Reshaping a minibinder against ComFB

A phenylalanine, with a tyrosine right beside it, marks one end of a binding site on the bacterial late competence development protein ComFB. A 91-residue minibinder lays its first and third helices across this site. The structures and binding effects described here are all computed, and experiments might show something different.

Target sequence: MKLDDDIHNYYEHLVLQRVTELGLDNTKSPDYLADLCCLALNQVPPRYIRYEVDMAFYLPQSERNQMEMNVTYAIDNAMKYLDDTDKTSVSEKAE

Starting binder: SNELSEAEDRKFLRFLATLEKKLMREFREARRAAGLGGEDEDEEEDAFAEMFKRILREEMPPKYSSVVEKYLAHLEEEIHLRRLLRKIRNQ

The predicted pose of the binder on its target:
Amino acid sequence: MKLDDDIHNYYEHLVLQRVTELGLDNTKSPDYLADLCCLALNQVPPRYIRYEVDMAFYLPQSERNQMEMNVTYAIDNAMKYLDDTDKTSVSEKAE
Amino acid sequence: SNELSEAEDRKFLRFLATLEKKLMREFREARRAAGLGGEDEDEEEDAFAEMFKRILREEMPPKYSSVVEKYLAHLEEEIHLRRLLRKIRNQ
């Protein structure tokens, strides 16, 4: 049994929005993006809401800036990790 | 100056969000019952969005036009993000 279908983490929206801003949906595989989203979401404090419009229109700008910075940092870290893991795996096989 | 207070705007946006969810569910159920649903969620969502946009623009008094357009822009972005989510989930 799950909580409520209307309850969701607004950081999911912000992560997807940032992925789109960076064009990663055009350059990375779905598996890469799924791993990226997981890694990024685990680096931010979750923000559960029932109404997206509350955040879209009434989140104070200073709080929005902080949340967007959290997402940017989390995505940068996740990409670094995933890209290094790919290089490490390829390098080990090439030996 | 403002014809709607900020509190009234907030309530109206929440009402539109609730209305959208209810109407989208009913739209999907009707399409499924008619044998049209299921395989192309993106096209289904586009059809719903066009119907919903038309309803709001035609049925709401002009004084709500600004708030309606704010909601519709928000909806367009949510639709794009939901498509990305479907790609990630291989739907």

Every substitution is in the binder. Each variant is built on and compared with the template, meaning the best design so far.

1. In helix 3, binder H74 rests against that phenylalanine, the target's F57, and against its E52. Is binding impaired by H74F? Prediction: Not at all; it is enhanced. F74 keeps both neighbors and adds target V53 and A56, suggesting that a larger, nonpolar ring suits this mostly hydrophobic patch. The variant becomes the template.

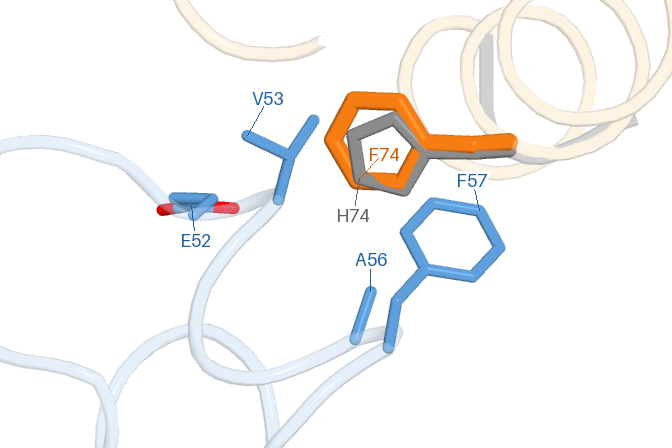
H74F, with the old side chain in gray, the new one in orange, and target E52, V53, A56 and F57 in blue. Each close-up shows one of several predicted models, with close polar atoms joined by dashes; the discussion ignores those that don't recur across predictions.

2. In helix 1, T18 grazes target Y51 and K21 forms a salt bridge with target D6; in helix 3, L81 lies against target H13, L16 and Q17. After T18R, K21L and L81F, how well does the design bind? Prediction: Probably about as well as before, so the template stays. R18 hydrogen-bonds to Y51, L21 trades the salt bridge for contact with target D5, and F81 keeps leucine's partners. Gains and losses may cancel.

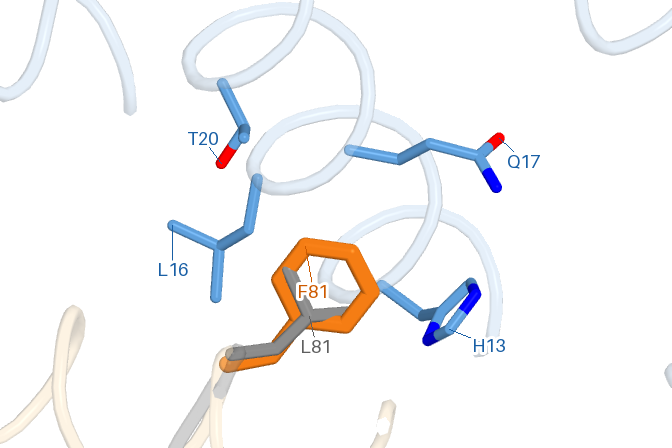
L81F beside target H13, L16, Q17 and T20.

3. In helix 3, E78 hydrogen-bonds to target H13 near the like-charged target E52, while L84 touches target L16, V19 and D25. Do E78M and L84F leave binding better or worse? Prediction: Worse. M78 makes only glancing contact, F84 additionally reaches target L33, and binder E77 loses its hydrogen bond to target Q17. The bulkier ring may shift the helix, though neither substitution is tested alone.

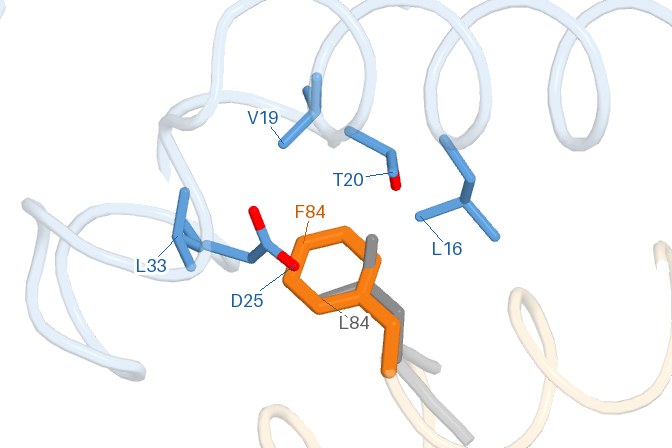
L84F among target L16, V19, T20, D25 and L33.

4. R14 in helix 1 touches target Y51 and forms a salt bridge with target D54. In helix 3, L81 meets target H13, L16 and Q17, and I88 meets target L33 and A34. Does the variant with R14M, L81F and I88A outperform the template? Prediction: No, it falls far short. No reliable bound arrangement emerges, so there are no contacts to interpret. Removing a charge and shrinking a hydrophobic side chain could weaken both ends of the interface.

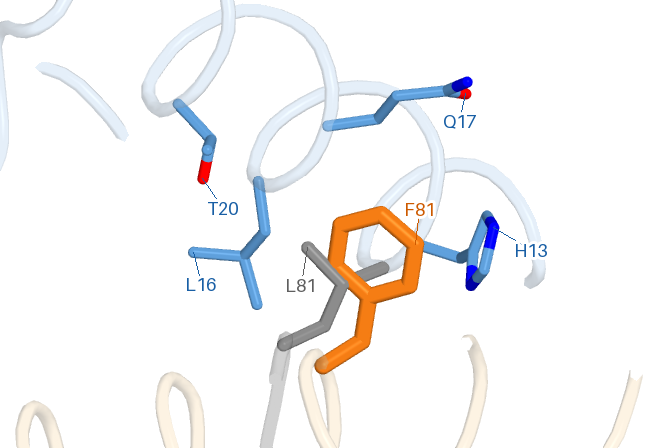
L81F with target H13, L16, Q17 and T20.

5. Near the end of helix 3, I88 sits against target L33 and A34. Tighter or looser binding after I88F alone? Prediction: Looser. The ring keeps L33 and reaches target L16 and C37, but leaves A34. Both side chains are hydrophobic, so shape is the likely issue: compact, branched isoleucine seems to fit better.

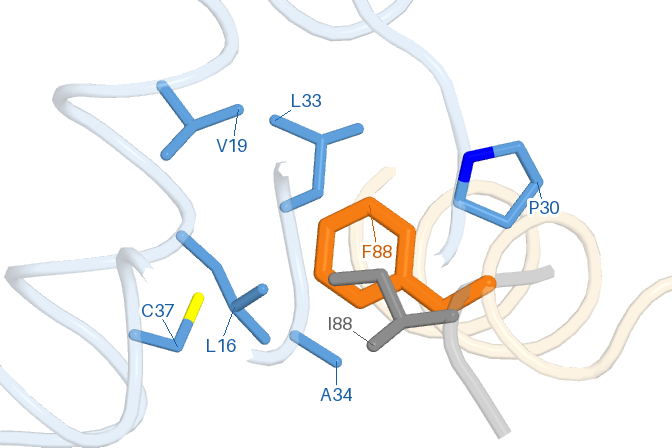
I88F among target L16, V19, P30, L33, A34 and C37.

6. In helix 1, D9 and T18 just brush target Y58 and Y51, respectively. K87 in helix 3 touches target P30 and hydrogen-bonds to the backbone of target D25. Any binding penalty from D9E, T18D and K87R? Prediction: None; they bring a bonus. E9 hydrogen-bonds to Y58 and D18 to Y51, while R87 keeps the backbone bond but leaves P30. Carboxylates are good partners for tyrosine hydroxyls, which may explain the gain, though the credit cannot be divided. All three join the template.

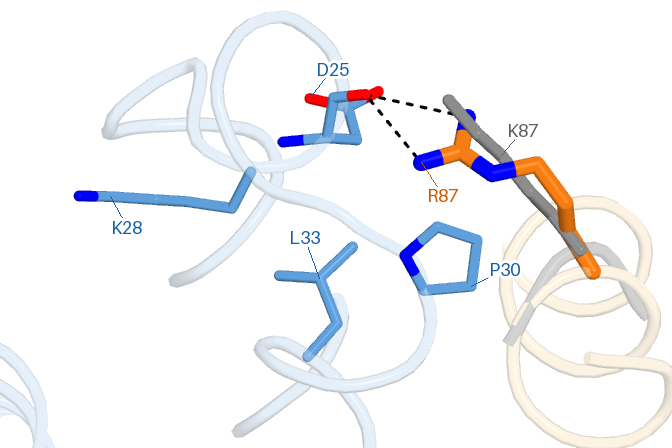
K87R near target D25, K28, P30 and L33.

7. A17 in helix 1 now touches target Y51, and H80 in helix 3 touches target T20. Is binding impaired by A17E and H80P? Prediction: No, it improves. E17 lies against target Y51 and E52 and hydrogen-bonds to the backbone of target E52 and V53. P80 has no lasting contact, and proline usually strains a helix, so E17 is the likelier contributor, although it is not tested alone. Both are carried forward.

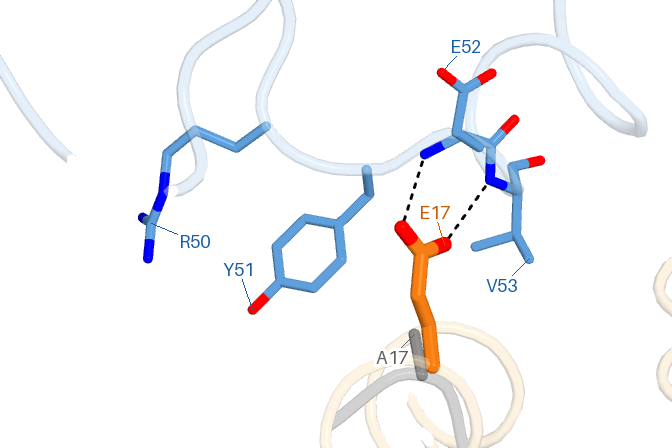
A17E beside target R50, Y51, E52 and V53.

8. Binder R14 still engages target Y51 and D54, and binder I88 meets target L33 and A34. After R14M and I88F, how well does the design bind? Prediction: Probably far less well. M14 keeps Y51 but loses the salt bridge, F88 again leaves A34, and binder L84 and R87 lose their holds on target V19 and D25, respectively. The drop exceeds that for I88F on an earlier template, so these losses may compound.

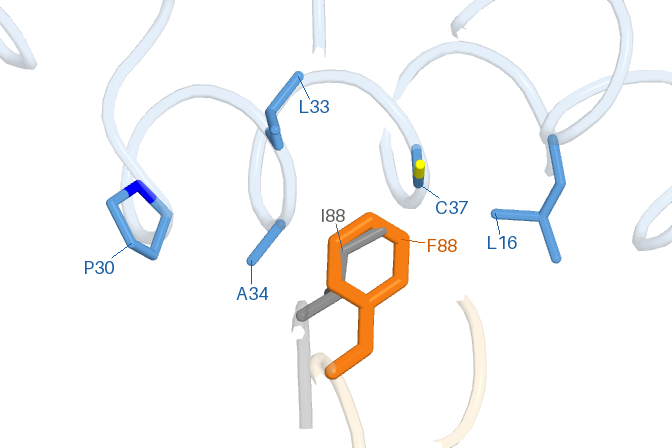
I88F with target L16, P30, L33, A34 and C37.

9. S66 in helix 3 has no consistent contact with the target. Does S66E leave binding better or worse? Prediction: Neither; it looks about equal. E66 finds no partner either, which probably explains the indifference.

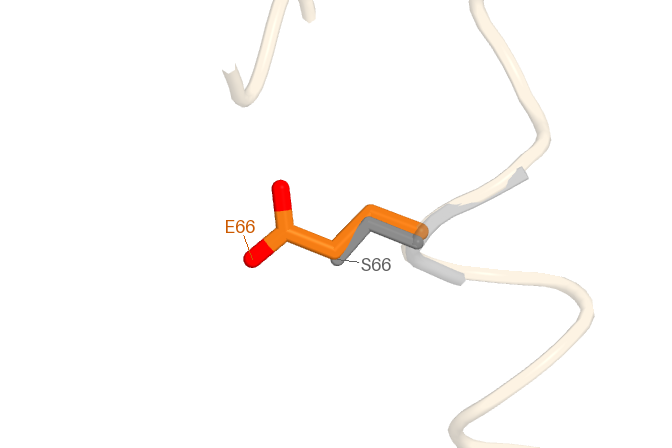
S66E, with no target residue close enough to draw.

10. D46 in helix 2 has no regular target partner, while binder E78 hydrogen-bonds to target H13 near target E52. Does the variant with D46A and E78M outperform the template? Prediction: No, the two are on par. A46 stays unengaged, and M78 rests against H13. Relief from charge repulsion may offset the lost hydrogen bond. This also points to L84F as the likelier problem in variant 3.

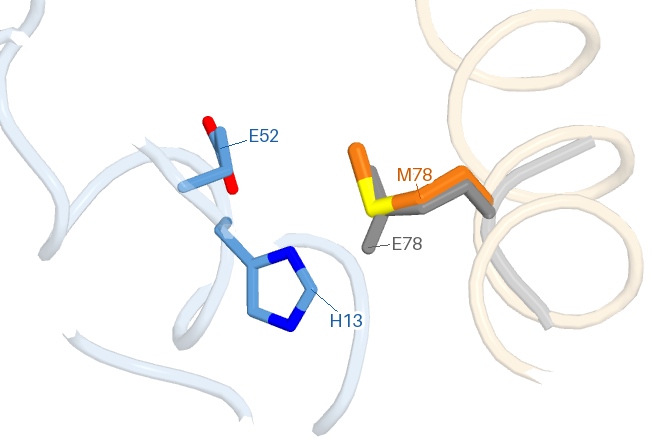
E78M beside target H13 and E52.

11. Binder E9 hydrogen-bonds to target Y58, K70 touches target F57, and F74 covers target E52, V53, A56 and F57. Tighter or looser binding after E9K, K70R and F74M? Prediction: Neither, really. K9 only skims Y58, but binder E6 picks up hydrogen bonding to it. R70 and M74 keep their predecessors' partners, suggesting that a flexible hydrophobic chain can stand in for the ring at 74.

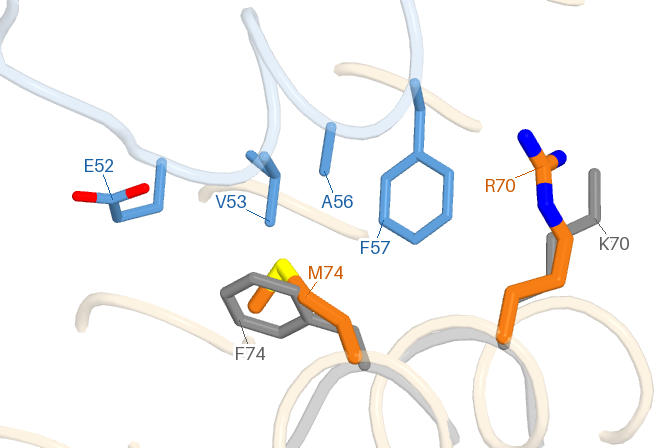
F74M and K70R against target E52, V53, A56 and F57.

12. Binder E17 hydrogen-bonds to the target backbone at E52 and V53, and binder L81 contacts target H13, L16 and Q17. Any binding penalty from E17L and L81W? Prediction: Yes, a large one. L17 stays in contact, but its side chain cannot form hydrogen bonds. W81 bonds to H13 and leaves Q17, while binder K21 gains a salt bridge to target E52. The lost backbone bonds, tryptophan's bulk or both may outweigh the new contacts.

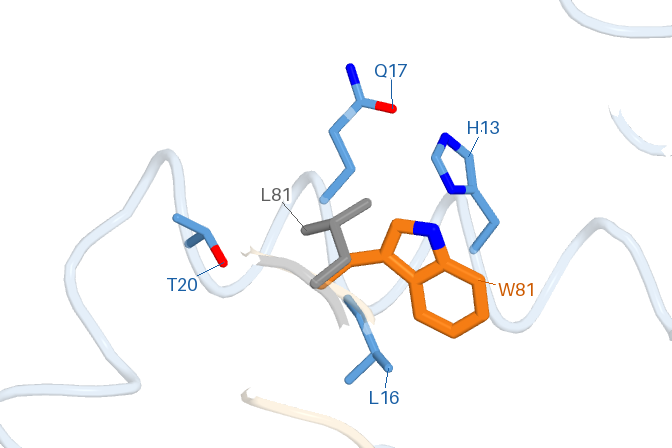
L81W beside target H13, L16, Q17 and T20.

13. In helix 1, L13 nestles against target V53, F57 and Y58, and D18 both touches and hydrogen-bonds to target Y51. Is binding impaired by L13F and D18N? Prediction: No, it is preserved. F13 has the same neighbors and N18 keeps the hydrogen bond, so position 13 seems to have room for a ring, and position 18 may not need a charge.

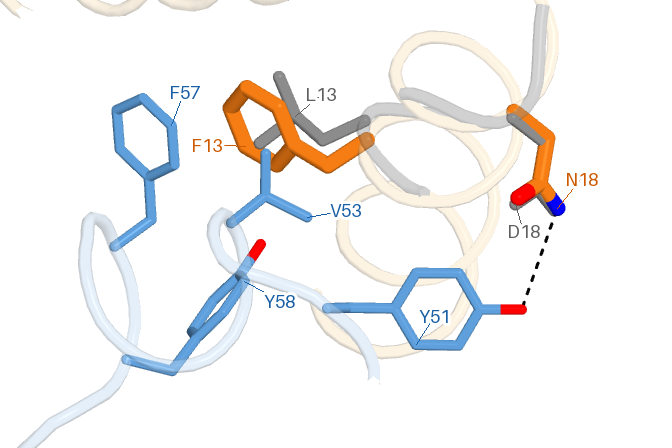
L13F and D18N with target Y51, V53, F57 and Y58.

14. R10 in helix 1 forms a salt bridge with target D54, leans on target Y58 and makes a backbone hydrogen bond with it. Binder K70 touches target F57. After R10K and K70E, how well does the design bind? Prediction: Probably about as well as before. K10 keeps the Y58 contacts without the salt bridge, which therefore looks dispensable. E70 still touches F57 despite the reversed charge.

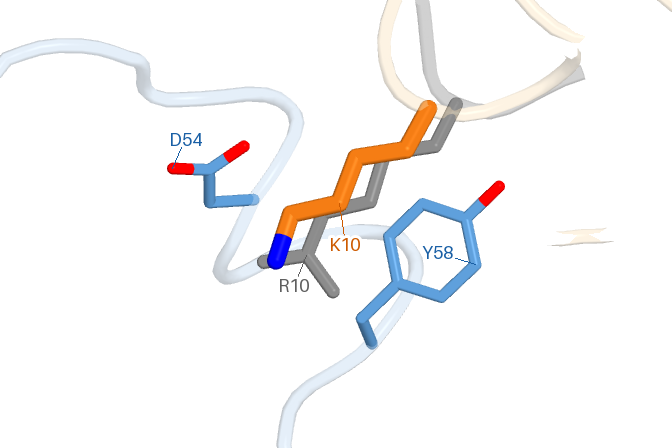
R10K near target D54 and Y58.

15. K70 in helix 3 lies along target F57. Does K70F leave binding better or worse? Prediction: Neither; it looks level. F70 meets the same residue, and an aromatic ring apparently offers no more here than lysine's carbon chain does.

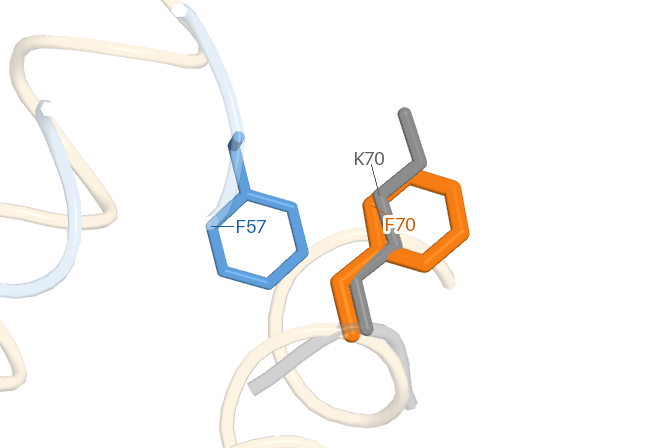
K70F beside target F57.

16. Binder L13 contacts target V53, F57 and Y58. Does the L13E variant outperform the template? Prediction: No, it performs about equally. E13 keeps those neighbors and hydrogen-bonds to Y58, while binder E6, E9 and R10 each lose an interaction with that tyrosine. The new bond may compensate, making a charge tolerable at this seemingly hydrophobic position.

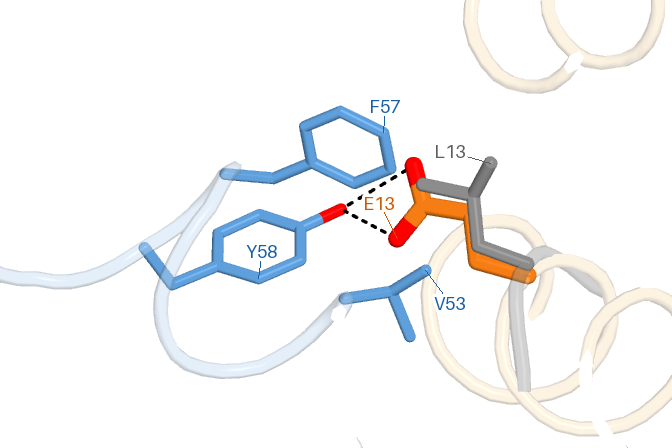
L13E against target V53, F57 and Y58.

17. Binder E9 hydrogen-bonds to target Y58, R14 engages target Y51 and D54, and I88 touches target L33 and A34. Tighter or looser binding after E9K, R14I and I88F? Prediction: Looser. K9 loses the hydrogen bond, I14 loses the salt bridge, and F88 exchanges A34 for target L16. The ring is again a plausible cause, but the contacts do not explain why the drop is milder than in variant 8.

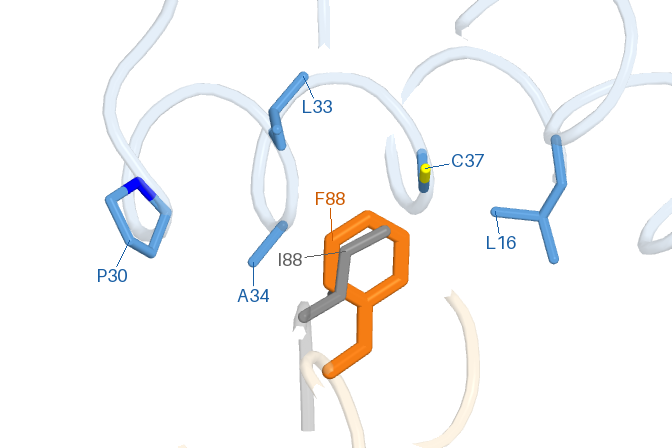
I88F near target L16, P30, L33, A34 and C37.

The best design overall is variant 7, which carries D9E, A17E, T18D, H74F, H80P and K87R. It is predicted to bind far better than the starting binder, with a confidently modelled interface.

Final binder: SNELSEAEERKFLRFLEDLEKKLMREFREARRAAGLGGEDEDEEEDAFAEMFKRILREEMPPKYSSVVEKYLAFLEEEIPLRRLLRRIRNQ

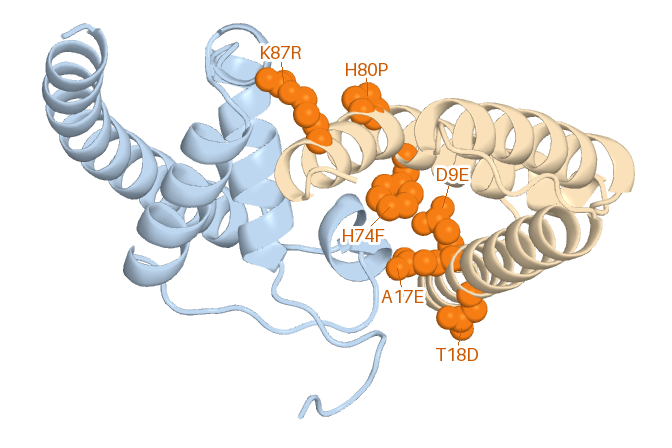
The final complex, with the target in pale blue, the binder in pale orange and the side chains that differ from the start as orange spheres.

So what does ComFB want from a binder? Along helix 1, the predictions favor polar partners: glutamate at 17 for the target backbone at E52 and V53, arginine at 14 for target Y51 and D54, and a hydrogen-bonding side chain at 18 for Y51. Binder positions 6, 9, 10 and 13 share target Y58 and appear able to cover for one another.

Along helix 3, they favor well-fitted hydrophobic side chains: phenylalanine or methionine at 74 over target V53, A56 and F57, leucines at 81 and 84 around target L16, and isoleucine at 88 against target L33 and A34. Binder positions 13, 66 and 70 tolerate the substitutions tried, without predicted gain.

The clearest thing to avoid is phenylalanine at 88. Replacing R14 or E17 with a nonpolar residue also looks risky, as do L81W, L84F and I88A, though each is seen only alongside other substitutions. On this surface, the predictions favor fit over bulk.